# Fitting an antibody to a BcepMu gp16 family protein

How can one binding surface cover nonpolar side chains while satisfying the polar and charged groups among them? That is the problem posed by this site on a phage-associated protein of the BcepMu gp16 family, from Burkholderiales. Its helices and loops set alanine, isoleucine, methionine and leucine beside serine, asparagine, aspartate, lysine and arginine.

Target sequence: MVKTRAEVREEFARKGWSISGWAKQNGYSPNMAIAILADNEVNPRLKCLRGDAHNIAVQLGLKEGEISRAVGTRQLAAA

Starting antibody Fv: VH: QVQLVQSGAEVKKPGASVKVSCKASGYTSTEYIIHWVRQAPGQGLEWMGYIFLAGDLEKYNEKFKGKATMTSDTSASTAYMELSSLRSDDTAVYYCARSDETSIGLKYWGQGTTVTVSS VL: DIVMTQSPSTLSASVGDRVTITCKASQSVFDDFAWYQQKPGKAPKLLISDASSLESGVPSRFSGSGSGTEFTLTISSLQPDDFATYFCQQLGDVPYTFGQGTKLEIK

Predicted structure:
């Protein structure tokens, strides 16, 4: 079942987990994880469609899907 | 190399507003957070808030809600902070800053924009 | 708001001294914590990120330690370039508060 951002934040609080610490432990950008969890629940601005944003969202339980390991996971910079 | 270049110094009268810009250059992602930090004359550093450029997603220190408005122009790699209803105690240097990709410490800082509010 | 209390506020020391600056958080911030150096008229410079990770280009005489609520910045052998003001910052929860600063002065 898909979790809300509020439910994920509450879970982290119960477990004594830092969002940035979780991201670092899993090889993700802390800033990306912070932004994803700070986003609007109903109309999010970060779509989390591919790469690390997708993997973060799936692993946090915000969307259903599978984490990609064999493909590059870093987000590409927009010029 | 990443550089943050801020707009120039401003002298304003009480009641006016000011908009400070912060332009990122170098190899930068639009998927990053710009923080705003102020420093009044002779004082310490005070975190004002941040904006995530790609989503125009902002968080404010409650102290500055209603005073500061953070926006961005992602196509120009530029963050903005507007200060409204200026008072003399808004006189300060205003910095923009960001981390790199792997940590949350603020590695890159703009040169600072001095805003002076005097009657 | 998480209050960051730095001590001492002012520290007088000589070249070659070992100096220690501490920062205490009012609640745990894990290792979401940084140290900065600031010289007059300049933007702050990041020294230590993630409580203990030395930034590239920062001399190895600087070190950071601690986690949770207590953090320490150590300069093992003070150099003339190190006389400045030092700030800690927690990045565990908004607002991302700074300590009040420690001015390191020549004795």
């Amino acid at each position: 079942m898909v979790k809300t951002r509020a439910e994920v934040r509450e879970e982290f609080a119960r477990k004594g987990w830092s969002i940035s610490g979780w991201a670092k432990q899993n090889g993700y950008s802390p800033n990306m994880a912070i932004a994803i969890l700070a986003d609007n629940e109903v109309n999010p601005r970060l779509k989390c469609l591919r790469g690390d944003a997708h993997n973060i969202a799936v692993q946090l339980g915000l969307k259903e899907g599978e984490i990609s390991r064999a493909v590059g996971t870093r987000q590409l910079a927009a010029a | 190399q990443v550089q943050l270049v801020q707009s120039g110094a401003e002298v304003k009268k009480p009641g006016a507003s000011v908009k400070v810009s912060c332009k990122a250059s170098g190899y930068t992602s639009t998927e990053y957070i710009i923080h705003w930090v102020r420093q009044a004359p002779g004082q310490g550093l005070e975190w004002m808030g941040y904006i995530f450029l790609a989503g125009d997603l902002e968080k404010y220190n409650e102290k500055f809600k209603g005073k500061a408005t953070m926006t961005s122009d992602t196509s120009a790699s530029t963050a903005y902070m507007e200060l409204s209803s200026l008072r003399s105690d808004d006189t300060a240097v205003y910095y923009c800053a960001r981390s790199d990709e792997t940590s949350i410490g603020l590695k890159y800082w703009g040169q600072g924009t001095t805003v002076t509010v005097s009657s | 708001d998480i209050v960051m209390t730095q001590s001492p506020s002012t520290l007088s020391a000589s070249v070659g001294d070992r100096v220690t600056i501490t920062c205490k958080a009012s609640q745990s911030v894990f290792d979401d914590f940084a140290w900065y150096q600031q010289k007059p008229g300049k933007a702050p410079k990041l020294l230590i990120s993630d409580a203990s990770s030395l930034e590239s280009g920062v001399p190895s005489r600087f070190s950071g330690s601690g986690s949770g609520t207590e953090f320490t910045l150590t300069i093992s052998s003070l150099q003339p370039d190190d006389f400045a003001t030092y700030f800690c910052q927690q990045l565990g929860d908004v607002p991302y508060t700074f300590g009040q600063g420690t001015k390191l002065e020549i004795k």

Every structure and outcome here is computed, and none comes from measurement. Binder residues carry HC for the heavy chain or LC for the light chain, and all other residues belong to the target. Numbering is sequential along each chain and follows no antibody scheme. Each step makes substitutions in the reference, meaning the best design so far, and is compared with it.

## The serines and lysine facing the light chain

HC Thr30 has no lasting contact with the target, while LC Asp32 in CDR-L1 hydrogen-bonds to Ser18 and Ser20. Does HC Thr30Asn + LC Asp32Leu impair binding?

Yes, predicted binding is severely impaired, and the starting design remains the reference. The variant cannot be placed reliably on the target. A leucine side chain cannot hydrogen-bond to serine, which is a plausible cause, although the two substitutions are not separated.

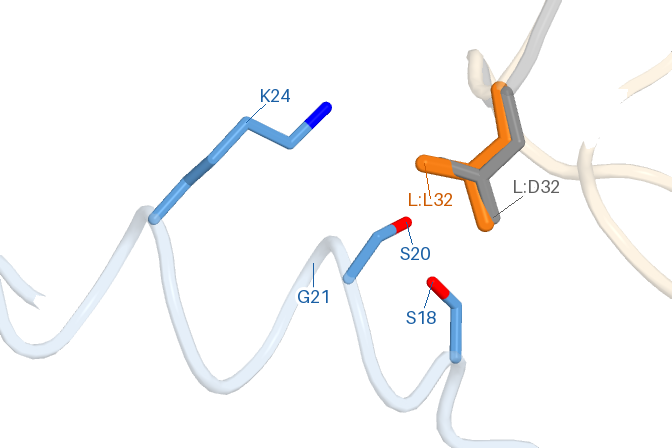
LC Asp32Leu is laid onto the earlier pose near target Ser18, Ser20 and Lys24, with the old side chain gray, the new one orange and target residues blue. Dashes in these pictures mark polar contacts in a single prediction; the description keeps to bonds found in a majority of the models.

HC Phe52 in CDR-H2 rests against Ala35 and Leu46, and LC Asp32 bonds to Ser18 and Ser20. Is the HC Phe52Tyr + LC Asp32Gln variant an upgrade or a downgrade?

A large predicted downgrade, with no trustworthy model of the complex. Glutamine can form hydrogen bonds, but it is longer than aspartate and uncharged, so it may suit the serines poorly. The added tyrosine hydroxyl could also contribute.

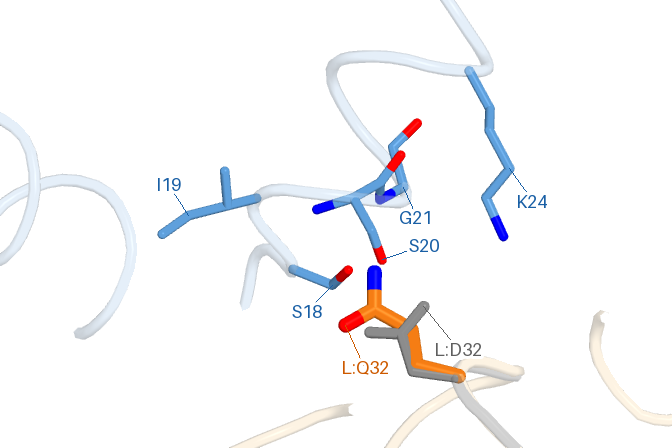
LC Asp32Gln is laid onto the earlier pose beside target Ser18, Ile19, Ser20 and Gly21.

LC Asp31 only grazes Lys24, whereas LC Asp50 in CDR-L2 forms a salt bridge with it. Does LC Asp31Gly + LC Asp50Leu hurt binding?

Yes, it is predicted to hurt binding, and the variant's position on the target is uncertain. Both substitutions remove negative charge near the lysine. Losing the salt bridge seems the likelier cause, though glycine may also loosen CDR-L1.

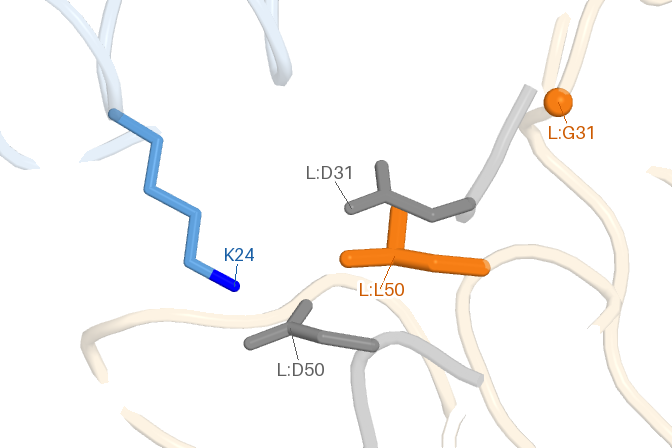
LC Asp50Leu and LC Asp31Gly are shown with target Lys24.

## The heavy-chain loops around Asn31 and Arg45

HC Asp56 has a backbone hydrogen bond with Arg45, and HC Thr102 in CDR-H3 lightly brushes Lys24 and Pro30. What does HC Asp56Gly + HC Thr102His do to binding?

It strengthens predicted binding, and both substitutions enter the reference. HC Gly56 keeps the backbone bond, and HC His102 stays at the fringe of the same target residues. Elsewhere, HC Ile33 gains a backbone hydrogen bond with Asn31 and contact with Ile34. Glycine's flexibility may let the loops settle more closely, but neither substitution can be credited alone.

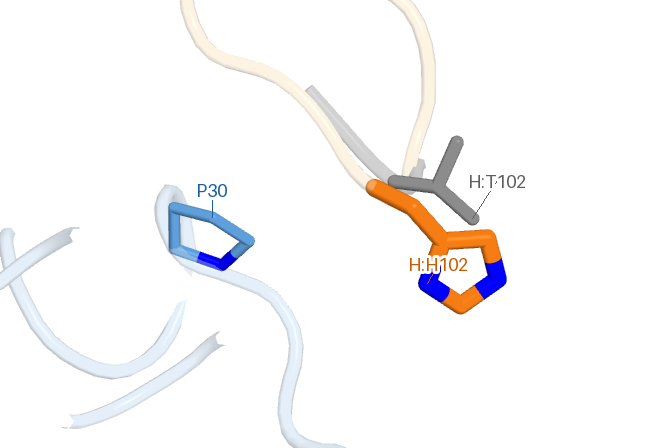
HC Thr102His is shown beside target Pro30.

HC Ile33 in CDR-H1 now lies against Asn31 and Ile34, with that backbone bond to Asn31. Does HC Ile33Phe impair binding?

No, it improves modelled binding and is carried forward. The ring covers Asn31 and Ile34 and extends to Ala35. The backbone bond disappears, as does the bond between LC Asp32 and Ser20, so broader packing on the helix appears to outweigh those losses.

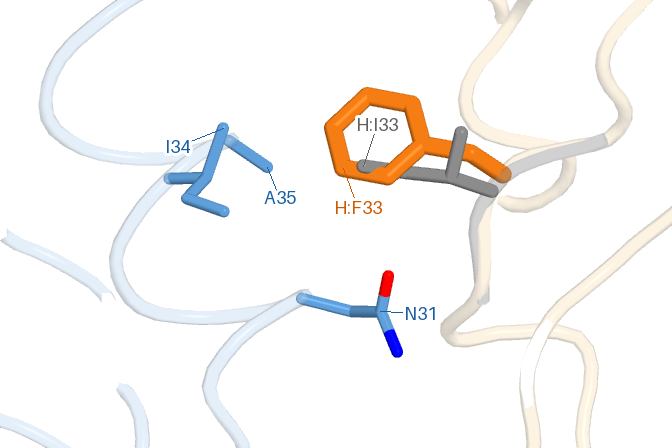
HC Ile33Phe is shown with target Asn31, Ile34 and Ala35.

HC Glu31 leans on Met32. Is the HC Glu31Asp variant an upgrade or a downgrade?

Neither; the prediction is a sideways move, and the reference keeps glutamate. Aspartate still reaches Met32 and carries the same charge, which suggests that this contact does not need the extra methylene group.

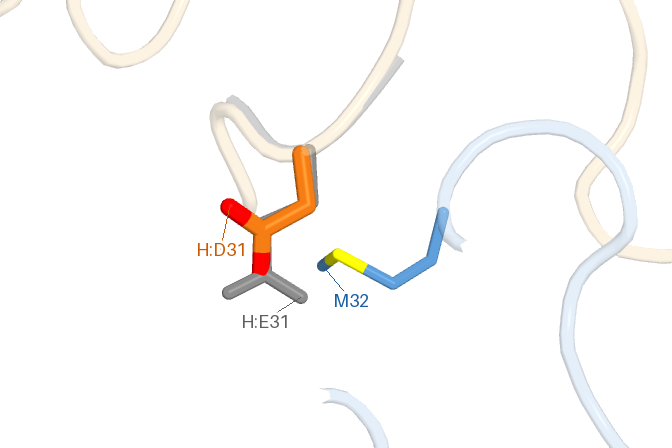
HC Glu31Asp is shown next to target Met32.

## The helix face at Ala35 and its flanks

HC Leu57 contacts Ala35, Ala38 and Asp39, while LC Asp32 hydrogen-bonds to Ser18. Does HC Leu57Tyr + LC Asp32His hurt binding?

Yes, computed binding suffers greatly, and the antibody shifts on the target. HC Tyr57 meets Ala35, Arg45 and Leu46. LC His32 bonds to the backbone of Ile19 and Ser20 and touches those residues and Ile34. However, HC Phe33 trades Ile34 for Met32, HC Phe52 leaves Ala35, and HC Glu101 approaches the like-charged target Asp52. The larger rings may gain their contacts at the expense of the overall fit.

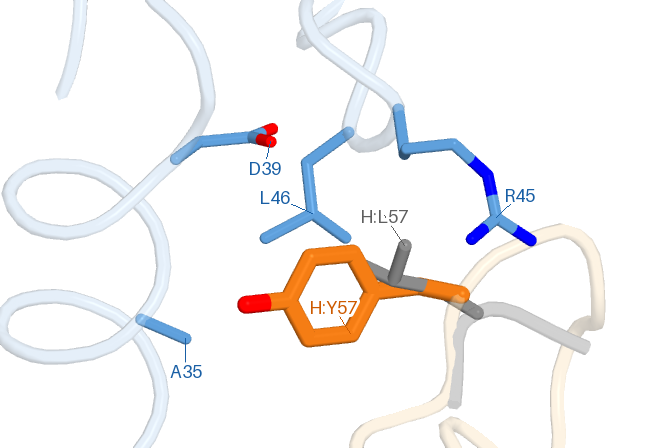
HC Leu57Tyr is shown with target Ala35, Asp39, Arg45 and Leu46, with the old binder laid onto the new pose.

LC Asp50 pairs with the charge of Lys24, and LC Tyr96 in CDR-L3 just reaches Ile34. What does LC Asp50Tyr + LC Tyr96Met do to binding?

It sharply weakens predicted binding. LC Tyr50 lies against Lys24 without a salt bridge, and LC Met96 remains marginal at Ile34. The heavy chain picks up some contacts, but HC Phe33 again loses Ile34 and HC Phe52 loses Ala35. Packing is probably a poor replacement for the charge pair, though the methionine may share responsibility.

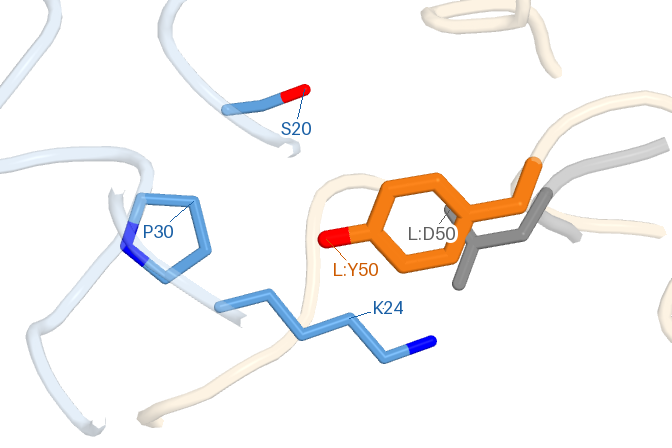
LC Asp50Tyr is shown with target Ser20, Lys24 and Pro30.

In the current reference, HC Phe52 spans Asn31, Met32, Ala35 and Leu46, while LC Tyr96 skims Ile34. Does HC Phe52Ile + LC Tyr96Glu impair binding?

Yes, a large loss of binding is predicted. HC Ile52 retains only glancing contact with Met32 and Leu46, and LC Glu96 finds no stable partner. The binder moves, separating HC Phe33 from Ile34 and breaking the bond from HC Gly56 to Arg45. Isoleucine may be unable to fill the ring's space, and a charge near nonpolar Ile34 could add to the cost.

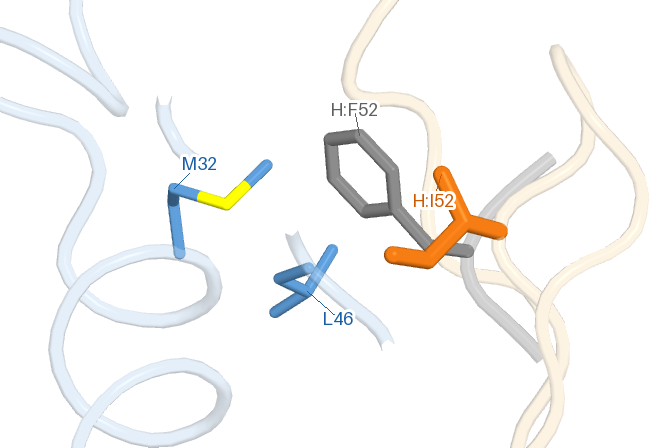
HC Phe52Ile is shown with target Met32 and Leu46, with the old binder laid onto the new pose.

HC Phe33 covers Asn31, Ile34 and Ala35, and LC Phe30 lies along Gly16, Trp17 and Ser18. Is the HC Phe33Lys + LC Phe30Leu variant an upgrade or a downgrade?

A steep downgrade in predicted binding, with no dependable bound arrangement. Both chains give up an aromatic ring at the interface. Lost packing and a new charge against a largely nonpolar patch are reasonable explanations, but this step cannot apportion the effect.

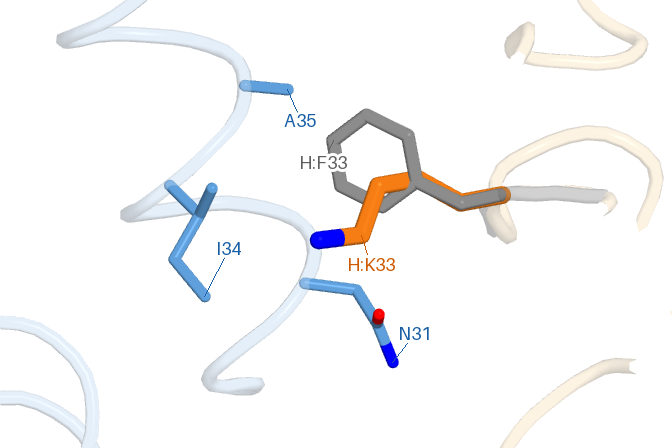
HC Phe33Lys is laid onto the earlier pose beside target Asn31, Ile34 and Ala35.

## From Asn31 to the Leu46 loop

HC Leu57 sits against Ala35, Ala38 and Asp39, and HC Ser99 hydrogen-bonds to Asn31. Does HC Leu57Ile + HC Ser99Thr hurt binding?

No, it is predicted to help, and the pair joins the reference. HC Ile57 gives up Ala35, keeps Ala38 and Asp39, and reaches Arg45 and Leu46. HC Thr99 preserves the bond to Asn31, while HC Ser103 gains a backbone hydrogen bond with that residue. Both new side chains branch close to the backbone, which may refine the fit without changing its chemistry. Their separate shares are unknown.

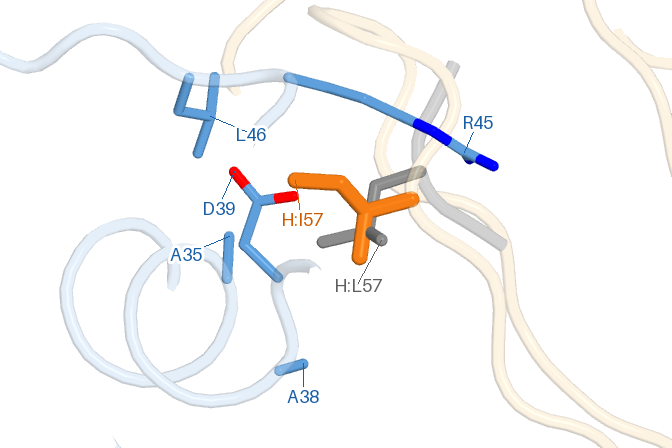
HC Leu57Ile is shown with target Ala35, Ala38, Asp39, Arg45 and Leu46.

HC Ile57 now touches Ala38, Asp39, Arg45 and Leu46, and HC Ser103 has its backbone bond with Asn31. What does HC Ile57Gln + HC Ser103Thr do to binding?

It weakens modelled binding. HC Gln57 hydrogen-bonds to Asp39 and still touches Leu46, but loses Ala38 and Arg45. HC Thr103 keeps the backbone bond, and LC Asp32 regains Ser20. The added hydrogen bonds apparently fail to repay the lost packing, although the threonine may carry a cost of its own.

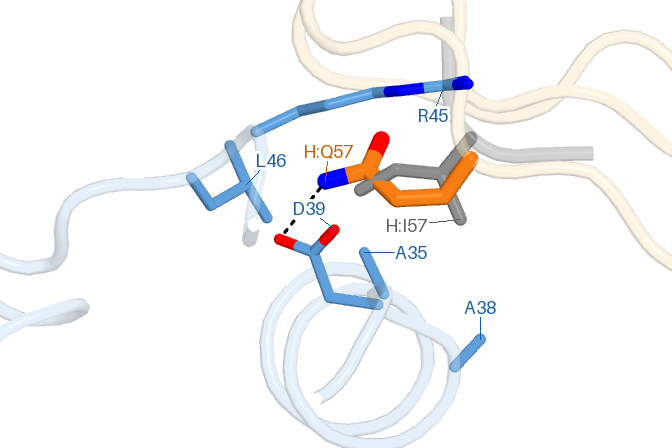
HC Ile57Gln is shown with target Ala38, Asp39, Arg45 and Leu46.

HC Phe33 still rests on Asn31, Ile34 and Ala35. Does HC Phe33Lys by itself impair binding?

Yes, predicted binding is greatly impaired, and no convincing placement emerges. LC Phe30 is intact this time, so the lysine is enough to cause the loss. Since isoleucine is workable here and phenylalanine does better, the patch appears to favor a broad, uncharged surface.

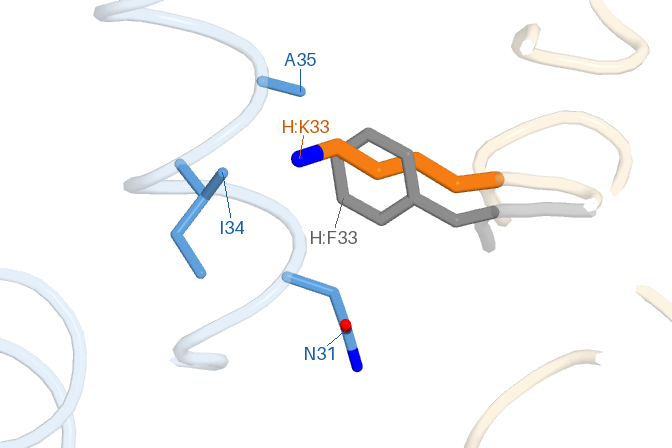
HC Phe33Lys is overlaid on the earlier pose with target Asn31, Ile34 and Ala35.

## The light-chain acids and CDR-H2

HC Tyr50 makes faint contact with Ile34 and Ala38, and LC Asp32 bonds to Ser18. Is the HC Tyr50Asn + LC Asp32Glu variant an upgrade or a downgrade?

A predicted downgrade. HC Asn50 has no persistent contact, while LC Glu32 hydrogen-bonds to Ser18, Ser20 and the backbone of Gly21. These contacts do not readily explain the result. The tyrosine may support neighboring side chains, or the longer acid may be costlier to hold in place.

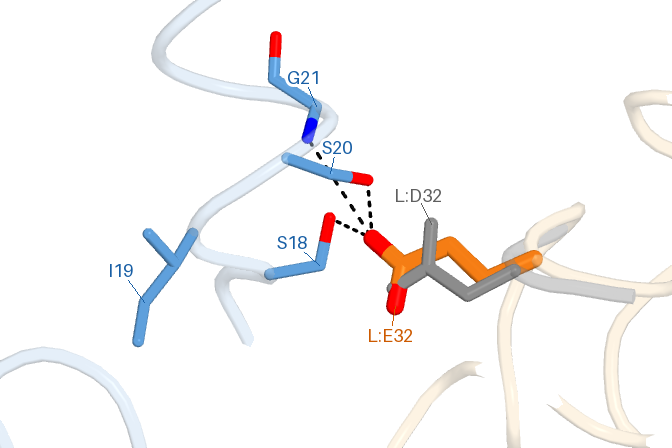
LC Asp32Glu is shown with target Ser18, Ile19, Ser20 and Gly21.

LC Asp32 supplies the hydrogen bond to Ser18, and LC Asp50 the salt bridge to Lys24. Does LC Asp32Leu + LC Asp50Asn hurt binding?

Yes, it is expected to hurt binding badly, and the geometry of the complex is left unresolved. Leucine offers the serine no polar partner, and asparagine resembles aspartate in shape but lacks its charge. The result fits a preference for acids opposite this patch.

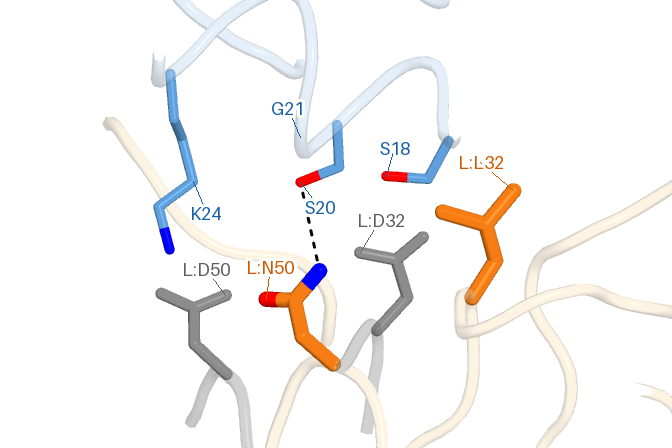
LC Asp32Leu and LC Asp50Asn are shown with target Ser18, Ser20, Gly21 and Lys24.

HC Phe52 contacts Asn31, Met32, Ala35 and Leu46, while HC Gly55 scarcely reaches Arg45. What does HC Phe52Tyr + HC Gly55Tyr do to binding?

Nothing notable; predicted binding holds steady, and the reference is unchanged. HC Tyr52 keeps only Ala35, while HC Tyr55 settles against Arg45 and Leu46. HC Tyr50 gains Ile34 and HC Ile57 gains Ala35, but HC Glu31 leaves Met32. Gains and losses may cancel. The tolerance of HC Tyr52 here also hints, without proof, that LC Asp32Gln is the more damaging member of their earlier pairing.

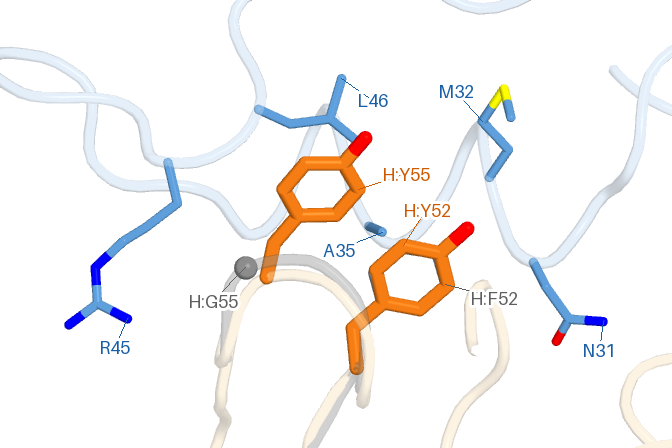
HC Phe52Tyr and HC Gly55Tyr are shown with target Asn31, Met32, Ala35, Arg45 and Leu46.

## The interface as a whole

Which design comes out best? It is the one carrying HC Ile33Phe + HC Asp56Gly + HC Leu57Ile + HC Ser99Thr + HC Thr102His, with the light chain unchanged. Its predicted binding is far better than that of the starting design, and its interface is modelled with moderate confidence.

Final sequence: VH: QVQLVQSGAEVKKPGASVKVSCKASGYTSTEYFIHWVRQAPGQGLEWMGYIFLAGGIEKYNEKFKGKATMTSDTSASTAYMELSSLRSDDTAVYYCARTDEHSIGLKYWGQGTTVTVSS VL: DIVMTQSPSTLSASVGDRVTITCKASQSVFDDFAWYQQKPGKAPKLLISDASSLESGVPSRFSGSGSGTEFTLTISSLQPDDFATYFCQQLGDVPYTFGQGTKLEIK

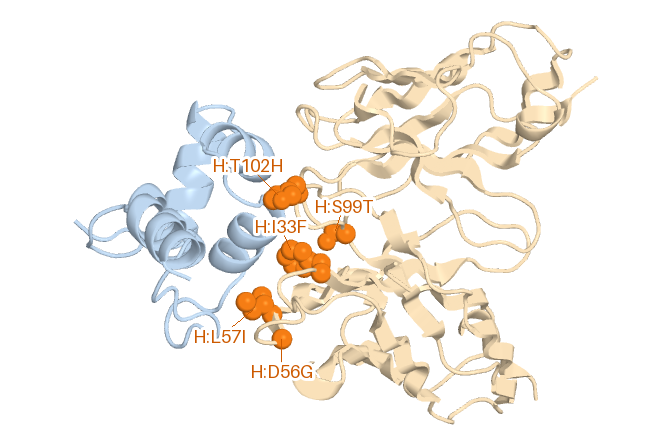
The whole final complex is shown with the target pale blue, the binder pale orange and the side chains that differ from the start as orange spheres.

What does this target want from a binder? The predictions favor nonpolar cover from the Ile34 and Ala35 patch to Leu46. The clearest case is HC Phe33, whose benefit appears in a single substitution. Paired substitutions suggest an aromatic ring at HC position 52 and a branched aliphatic side chain at HC position 57, beside the backbone bond from HC Gly56 to Arg45. In the final model, HC Glu58 also forms a salt bridge with Arg45.

Around Asn31, the favored design offers a small hydroxyl side chain, HC Thr99, together with backbone hydrogen bonds involving HC Asp100, HC Glu101 and HC Ser103. On the light chain it keeps LC Phe30 along Gly16 to Ser18, LC Asp32 at Ser18 and LC Asp50 at Lys24. Every variant that replaces either light-chain acid is predicted to bind less well, though each carries a second substitution.

The predictions argue against lysine at HC position 33 and, less directly, against neutralizing those acids, removing the ring at HC position 52, or placing tyrosine or glutamine at HC position 57. They give no support to adding hydrogen bonds at the expense of close packing on the helix.